# Designing an antibody against a RelE/ParE toxin

The target is a type II toxin-antitoxin RelE/ParE family toxin from the DPANN group, possibly a single domain of it.

Target sequence: MPYVLRPTSEFLKDIGRLDKSIRVIVEKRLERIKENPRLSKPLEHEANCYTERIKNFRIVFEVKGEEIILYRIRKRKQAYLS

Starting Fv, with heavy (H:) and light (L:) chains each numbered sequentially: VH: EVQLVQSGPELKKPGASVKVSCKASGYTFTSYLMNWVRQAPGQGLEWMGWIDTGTGEPTYADDFKGRFVFSLDTSVSTAYLQISSLKAEDTAVYYCERRSRRGNWGQGTLVTVSS VL: DIQVTQSPSSLSASVGDRVTITCITSTDFKLFLNWYQQKPGKVPKLLISGATTLAPGVPSRFSGSGSGTDFTLTISSLQPEDVATYYCLQLFGDSWTFGQGTKVEIK

All structures and binding effects here are inferred by computation, and none has been observed experimentally.

## Trial 1

Problem: The starting design is the first reference. Claim: H:Ser100Asp, in CDR-H3, would impair recognition of the target. True?

Solution: True, recognition is predicted to suffer. H:Ser100 rests against the target's Glu66 (target residues carry no prefix). The mutant cannot be placed reliably, but an aspartate beside that glutamate would plausibly be repelled. Serine stays.

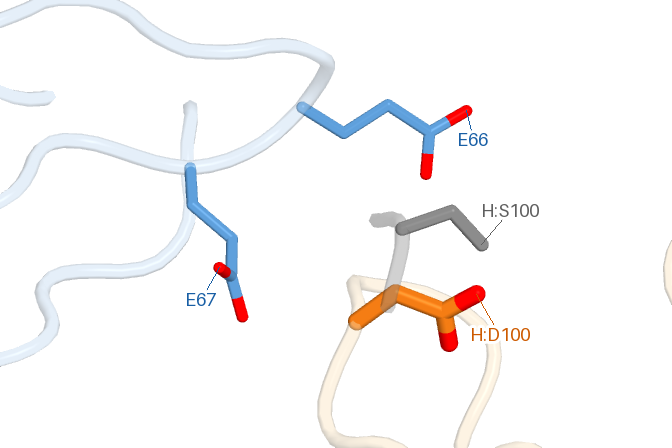
H:Ser100Asp near Glu66 and Glu67, with the old side chain gray, the new one orange and target residues blue. The close-ups each come from a single predicted structure, whose polar contacts are dashed; the description keeps to bonds found in a majority of the models.

## Trial 2

Problem: Is there any binding benefit from combining H:Arg98Leu (CDR-H3), L:Phe32Tyr (CDR-L1) and L:Pro56Thr (CDR-L2)?

Solution: None. The set is a predicted liability and is dropped. In the reference, H:Arg98 forms a salt bridge with Glu66, L:Pro56 touches Met1, and L:Phe32 nestles among Leu5, Pro7, Phe11, Leu12 and Leu70. A tyrosine hydroxyl may sit poorly in that hydrophobic patch, but the new pose is uncertain and no mutation can be singled out.

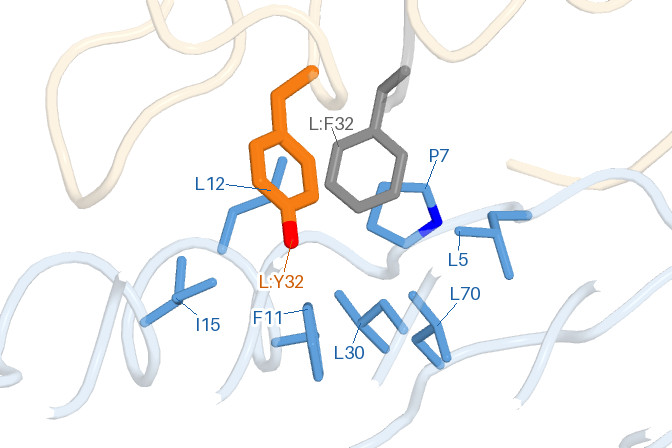
L:Phe32Tyr among Leu5, Pro7, Phe11, Leu12 and Leu70.

## Trial 3

Problem: Sort H:Ser31Thr (CDR-H1) with L:Phe29Leu (CDR-L1) and L:Gly93Ile (CDR-L3) into one bin: stronger binder, weaker binder or no change.

Solution: Weaker binder, by prediction, so the reference stands. H:Ser31 and L:Gly93 make backbone hydrogen bonds to Gly65 and Pro7 respectively, while L:Phe29 lies against Leu12, Ile15 and Arg23. No dependable pose emerges. Branched side chains might disturb those close backbone approaches, or leucine might cover less of the helical surface.

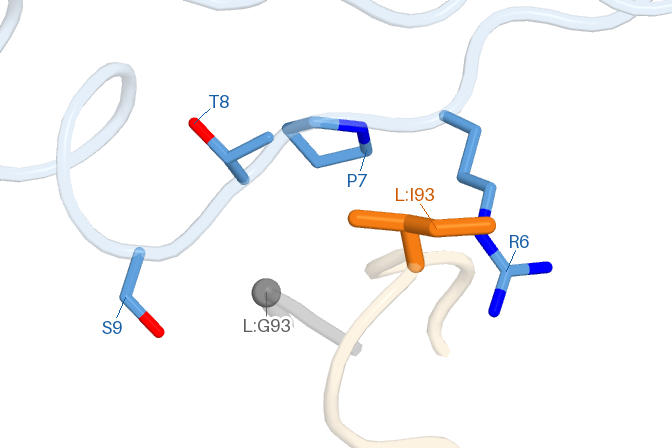
L:Gly93Ile near Arg6, Pro7, Thr8 and Ser9, overlaid on the reference pose.

## Trial 4

Problem: H:Tyr32Val (CDR-H1), together with L:Phe92His and L:Gly93Ile (CDR-L3), would impair recognition. True?

Solution: True, modelled recognition declines and the set is discarded. H:Tyr32 normally covers Gly65 and Glu66, and L:Phe92 leans on Leu12. The new contacts are unresolved. L:Gly93Ile has now featured in two setbacks, which casts suspicion on bulk beside Pro7 without isolating it.

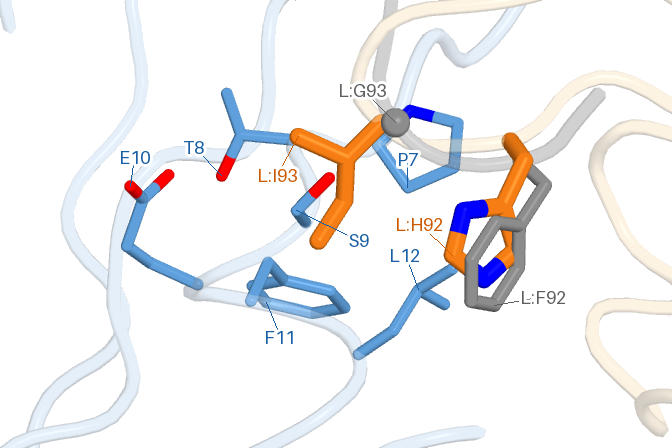
L:Gly93Ile and L:Phe92His near Pro7, Ser9 and Leu12, overlaid on the reference pose.

## Trial 5

Problem: Does H:Asp52Asn, in CDR-H2, bring any binding benefit?

Solution: No, it is a computed liability. H:Asp52 forms a salt bridge with Lys64 on a target strand. Asparagine is similar in size but neutral, so although the mutant's placement is unclear, the negative charge probably matters. Aspartate is retained.

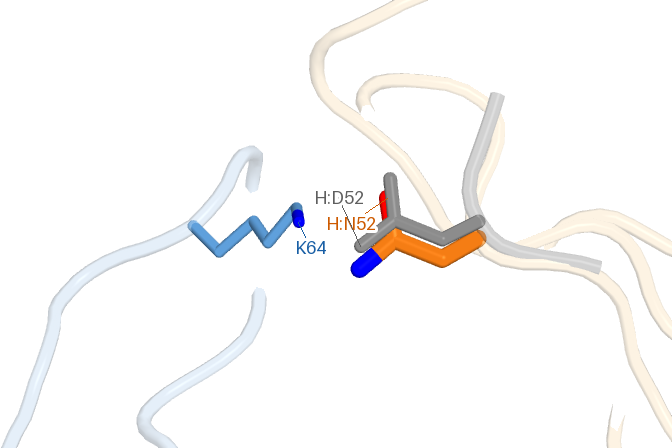
H:Asp52Asn beside Lys64, overlaid on the reference pose.

## Trial 6

Problem: Where does L:Phe92Ile, in CDR-L3, belong: stronger, weaker or no change?

Solution: No appreciable change is predicted, and the reference remains. Phenylalanine contacts Leu12 on a target helix. Isoleucine is also hydrophobic and might substitute there, though the model cannot position this variant with confidence.

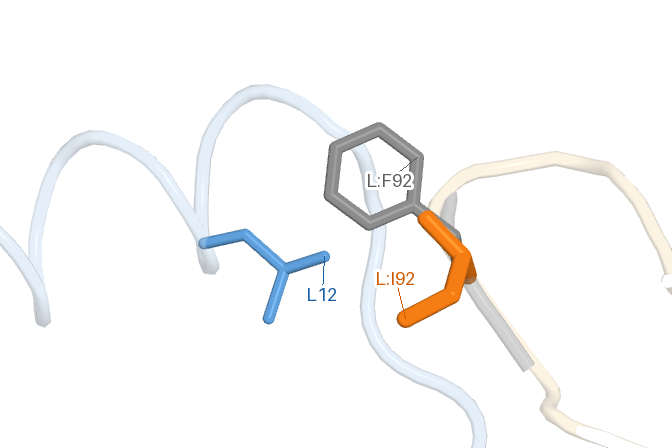
L:Phe92Ile next to Leu12.

## Trial 7

Problem: Pairing L:Phe29Gly with L:Leu31Ile, both in CDR-L1, would impair recognition. True?

Solution: True, the prediction is poorer and neither is kept. Glycine removes the ring that meets Leu12, Ile15 and Arg23. Isoleucine reshapes a side chain fitted against Leu5, Glu27, Leu30 and Glu31. Either could loosen the packing, and no settled pose is available to decide between them.

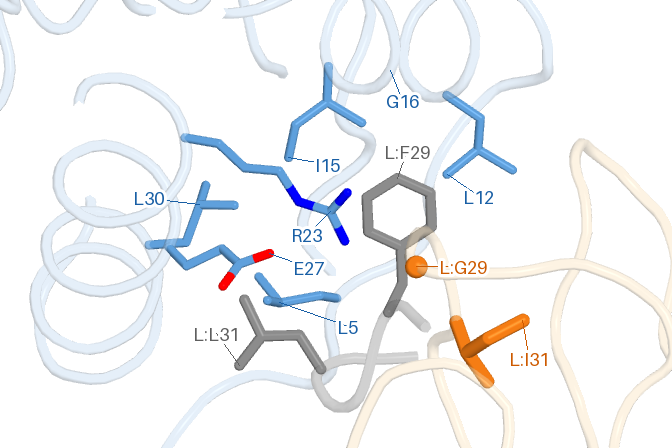
L:Leu31Ile and L:Phe29Gly near Leu5, Leu12, Ile15, Arg23, Glu27 and Leu30, overlaid on the reference pose.

## Trial 8

Problem: Is anything gained in binding from H:Arg98Ser, in CDR-H3?

Solution: No predicted benefit and no real harm, so arginine stays. Serine gives up the salt bridge to Glu66 and finds no lasting partner. H:Tyr32 also loses its packing on Glu66, while H:Arg101 loses its packing on Pro2 and its backbone hydrogen bond to Glu66. These losses do not explain the level result, which suggests the bridge is dispensable.

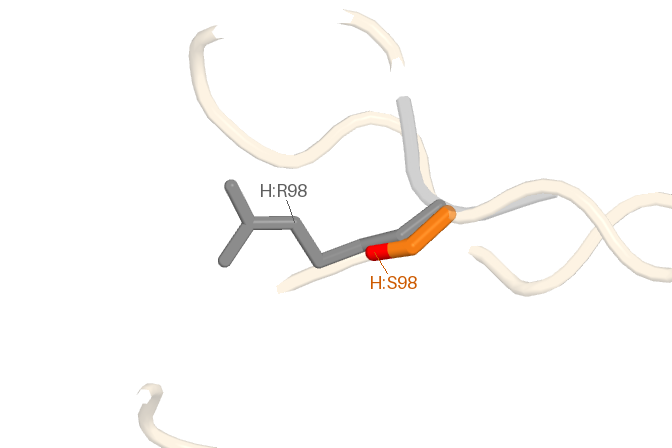
H:Arg98Ser with the old binder overlaid on the new pose, and no target residue close enough to draw.

## Trial 9

Problem: Classify L:Phe29Ala and L:Phe32Asn (CDR-L1) plus L:Trp96Gln (CDR-L3) as stronger, weaker or unchanged.

Solution: Weaker, in the model, and the reference holds. L:Trp96 only grazes Arg6, but the two phenylalanines cover much of the hydrophobic surface around Leu12. Small or polar replacements probably cover it less well, although the pose is doubtful and the effects are inseparable.

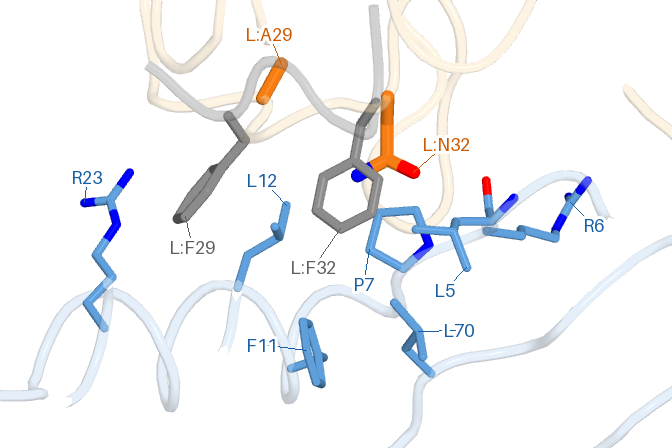
L:Phe32Asn and L:Phe29Ala near Leu5, Pro7, Phe11, Leu12, Arg23 and Leu70, overlaid on the reference pose.

## Trial 10

Problem: H:Leu33Ile (CDR-H1), H:Asp52Asn (CDR-H2) and H:Arg101Tyr (CDR-H3) would together impair recognition. True?

Solution: True, recognition is expected to weaken, and all are set aside. H:Leu33 touches Arg6. H:Arg101 lies along Met1, Pro2, Tyr3 and Glu66, hydrogen bonding with Met1 and Glu66. The variant has no trustworthy pose, and since H:Asp52Asn is unfavorable alone, the other mutations cannot be judged.

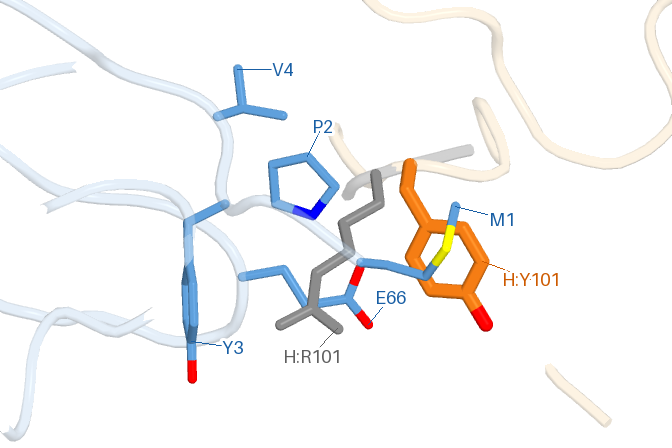
H:Arg101Tyr near Met1, Pro2, Tyr3 and Glu66, overlaid on the reference pose.

## Trial 11

Problem: Is there any binding benefit from H:Leu33Asn (CDR-H1) with H:Ser100Gly (CDR-H3)?

Solution: Yes, a predicted benefit, and this becomes the reference. Where leucine touched Arg6, H:Asn33 packs against Lys64 and hydrogen bonds to it. The backbone of H:Thr30 gains a bond to Lys64 too. H:Gly100 merely brushes Val4, Glu66 and Glu67, where serine pressed on Glu66. An amide may suit this charged surface better than leucine, and glycine may relieve crowding, but the credit belongs to the pair.

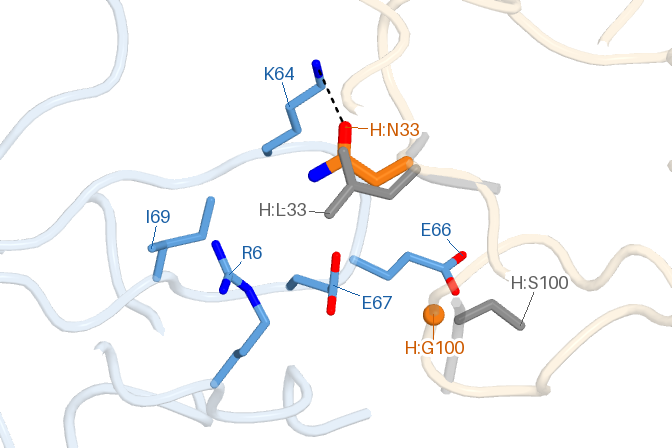
H:Leu33Asn and H:Ser100Gly near Arg6, Lys64, Glu66 and Glu67.

## Trial 12

Problem: Which bin takes L:Phe92His, in CDR-L3, on its own: stronger, weaker or no change?

Solution: Stronger, by a large predicted margin, making it the new reference. Histidine meets Leu12 just as phenylalanine did, and the differences appear elsewhere. Hydrogen bonds form from H:Tyr32 to Glu66, H:Asn33 to Glu67 and H:Asn35 to Arg6. Salt bridges from H:Arg98 to Glu66 and L:Asp94 to Arg6 disappear.

The smaller, more polar ring may let the antibody settle differently, though the local contact does not explain the gain. This mutation was also part of the unfavorable set in trial 4, so a combination's result need not apply to each member.

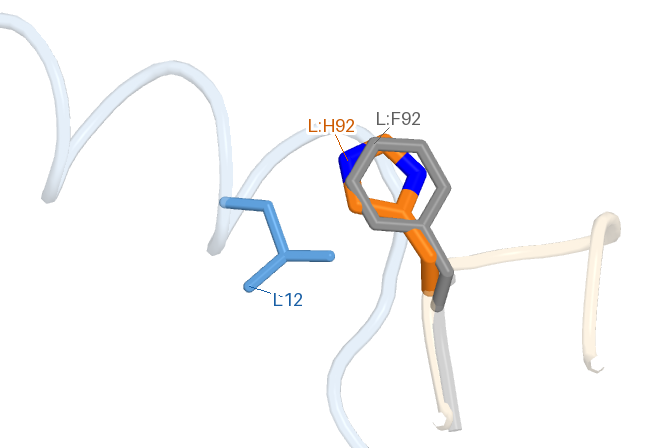
L:Phe92His next to Leu12.

## Trial 13

Problem: H:Asp52Arg, in CDR-H2, would impair recognition. True?

Solution: True, and the computed loss is large. The mutation replaces Lys64's salt-bridge partner with a long, positive side chain. The resulting pose is uncertain, but repulsion is a reasonable inference. Both neutralizing and reversing this charge are unfavorable, and aspartate stays.

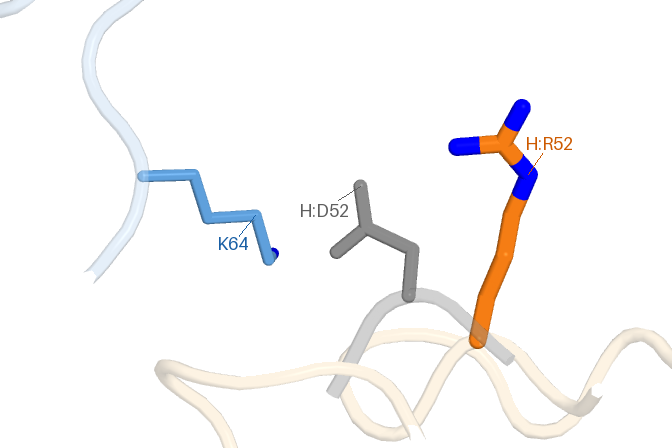
H:Asp52Arg beside Lys64.

## Trial 14

Problem: Does binding benefit from H:Tyr32Lys (CDR-H1), L:Phe29Thr (CDR-L1) and L:Pro56Leu (CDR-L2)?

Solution: No, they are a severe predicted liability and are not adopted. H:Tyr32 now both covers the Gly65–Glu66 loop and hydrogen bonds to Glu66. L:Phe29 still meets Leu12, Ile15 and Arg23, and L:Pro56 touches Met1. Losing both aromatic rings may outweigh any attraction between lysine and Glu66, but no clear pose confirms this.

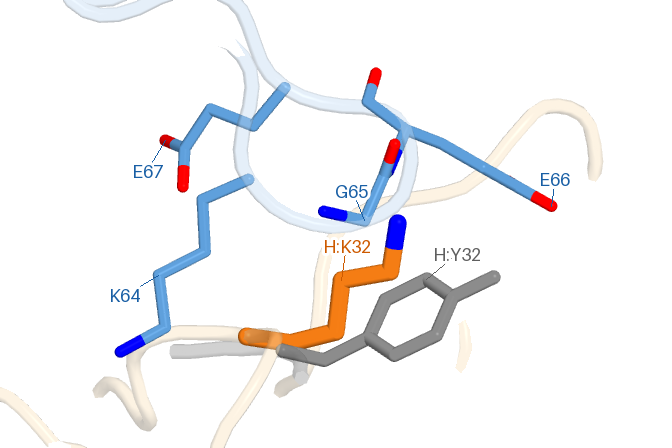
H:Tyr32Lys near Lys64, Gly65, Glu66 and Glu67, overlaid on the reference pose.

## Trial 15

Problem: Sort H:Ser31Ala (CDR-H1) with H:Gly100Asn (CDR-H3): stronger, weaker or no change?

Solution: Much weaker, according to the prediction, so the reference is unchanged. H:Ser31 bonds to Gly65 through its backbone, which alanine could in principle also do. H:Gly100 lightly contacts Val4 and Glu66, where asparagine may be too bulky. With paired mutations and an unreliable pose, that remains conjecture.

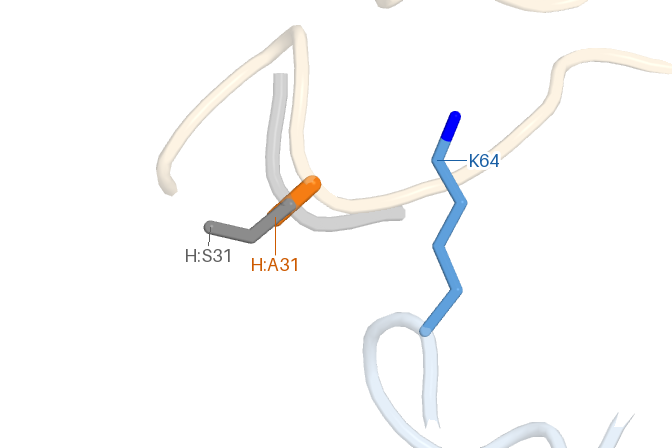
H:Ser31Ala near Lys64.

## Trial 16

Problem: H:Ser31Asn (CDR-H1), H:Arg99Tyr (CDR-H3) and L:Leu91Met (CDR-L3) would together impair recognition. True?

Solution: Not true. Predicted recognition improves, and all are carried forward. H:Asn31 preserves the backbone bond to Gly65, and L:Met91 keeps the contact with Pro7. Like arginine, H:Tyr99 packs against Val4 and Glu67 and hydrogen bonds to the Leu5 backbone. It gives up a salt bridge to Glu67 but removes a positive charge near Arg6, possibly a worthwhile trade.

Elsewhere, H:Arg98 regains its salt bridge to Glu66, H:Arg101 loses its own, and L:His92 leaves Leu12. No single mutation can claim the improvement.

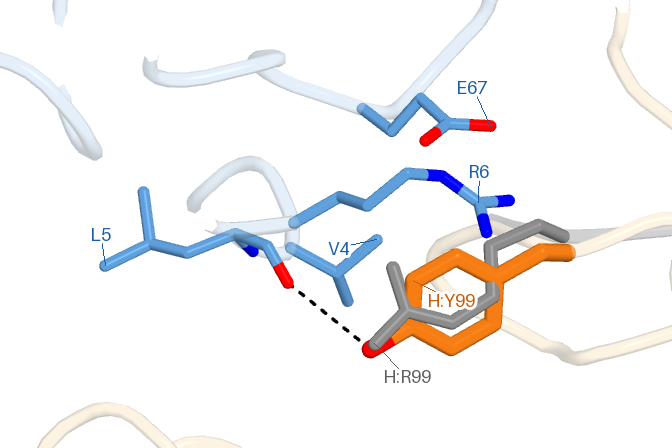
H:Arg99Tyr near Val4, Leu5, Arg6 and Glu67.

## What this target wants from a binder

The best design carries H:Ser31Asn, H:Leu33Asn, H:Arg99Tyr, H:Ser100Gly, L:Leu91Met and L:Phe92His. It is predicted to bind far better than the start, with a confidently modelled interface.

Final sequence: VH: EVQLVQSGPELKKPGASVKVSCKASGYTFTNYNMNWVRQAPGQGLEWMGWIDTGTGEPTYADDFKGRFVFSLDTSVSTAYLQISSLKAEDTAVYYCERYGRRGNWGQGTLVTVSS VL: DIQVTQSPSSLSASVGDRVTITCITSTDFKLFLNWYQQKPGKVPKLLISGATTLAPGVPSRFSGSGSGTDFTLTISSLQPEDVATYYCLQMHGDSWTFGQGTKVEIK

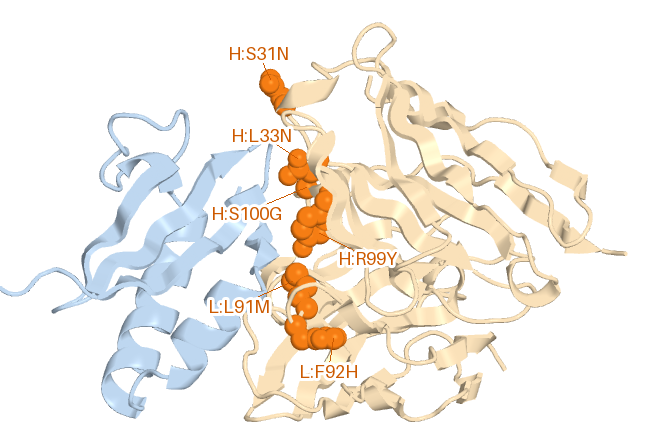
The final complex, with the target pale blue, the binder pale orange and side chains that differ from the start as orange spheres.

On the light chain, the predictions favor keeping the large hydrophobic side chains of L:Phe29, L:Leu31 and L:Phe32 against the target's helices and the patch around Leu5 and Pro7, though these were only changed in combinations. L:His92 gives the clearest gain from a single mutation, apparently indirectly.

On the heavy chain, they favor polar partners for the stretch from Lys64 to Glu67: a negative H:Asp52 for Lys64, an amide at H:Asn33, and a hydrogen-bonding ring at H:Tyr32. H:Tyr99 and a tiny H:Gly100 suit the surface beside Val4, each as part of a favorable set. H:Arg101 holds the target's N-terminus in the model, while the H:Arg98 salt bridge looks optional.

The predictions argue against neutralizing or reversing the charge of H:Asp52 and against an acid at H:100. More tentatively, they discourage bulk at H:100 or L:93 and the removal of the CDR-L1 aromatic rings.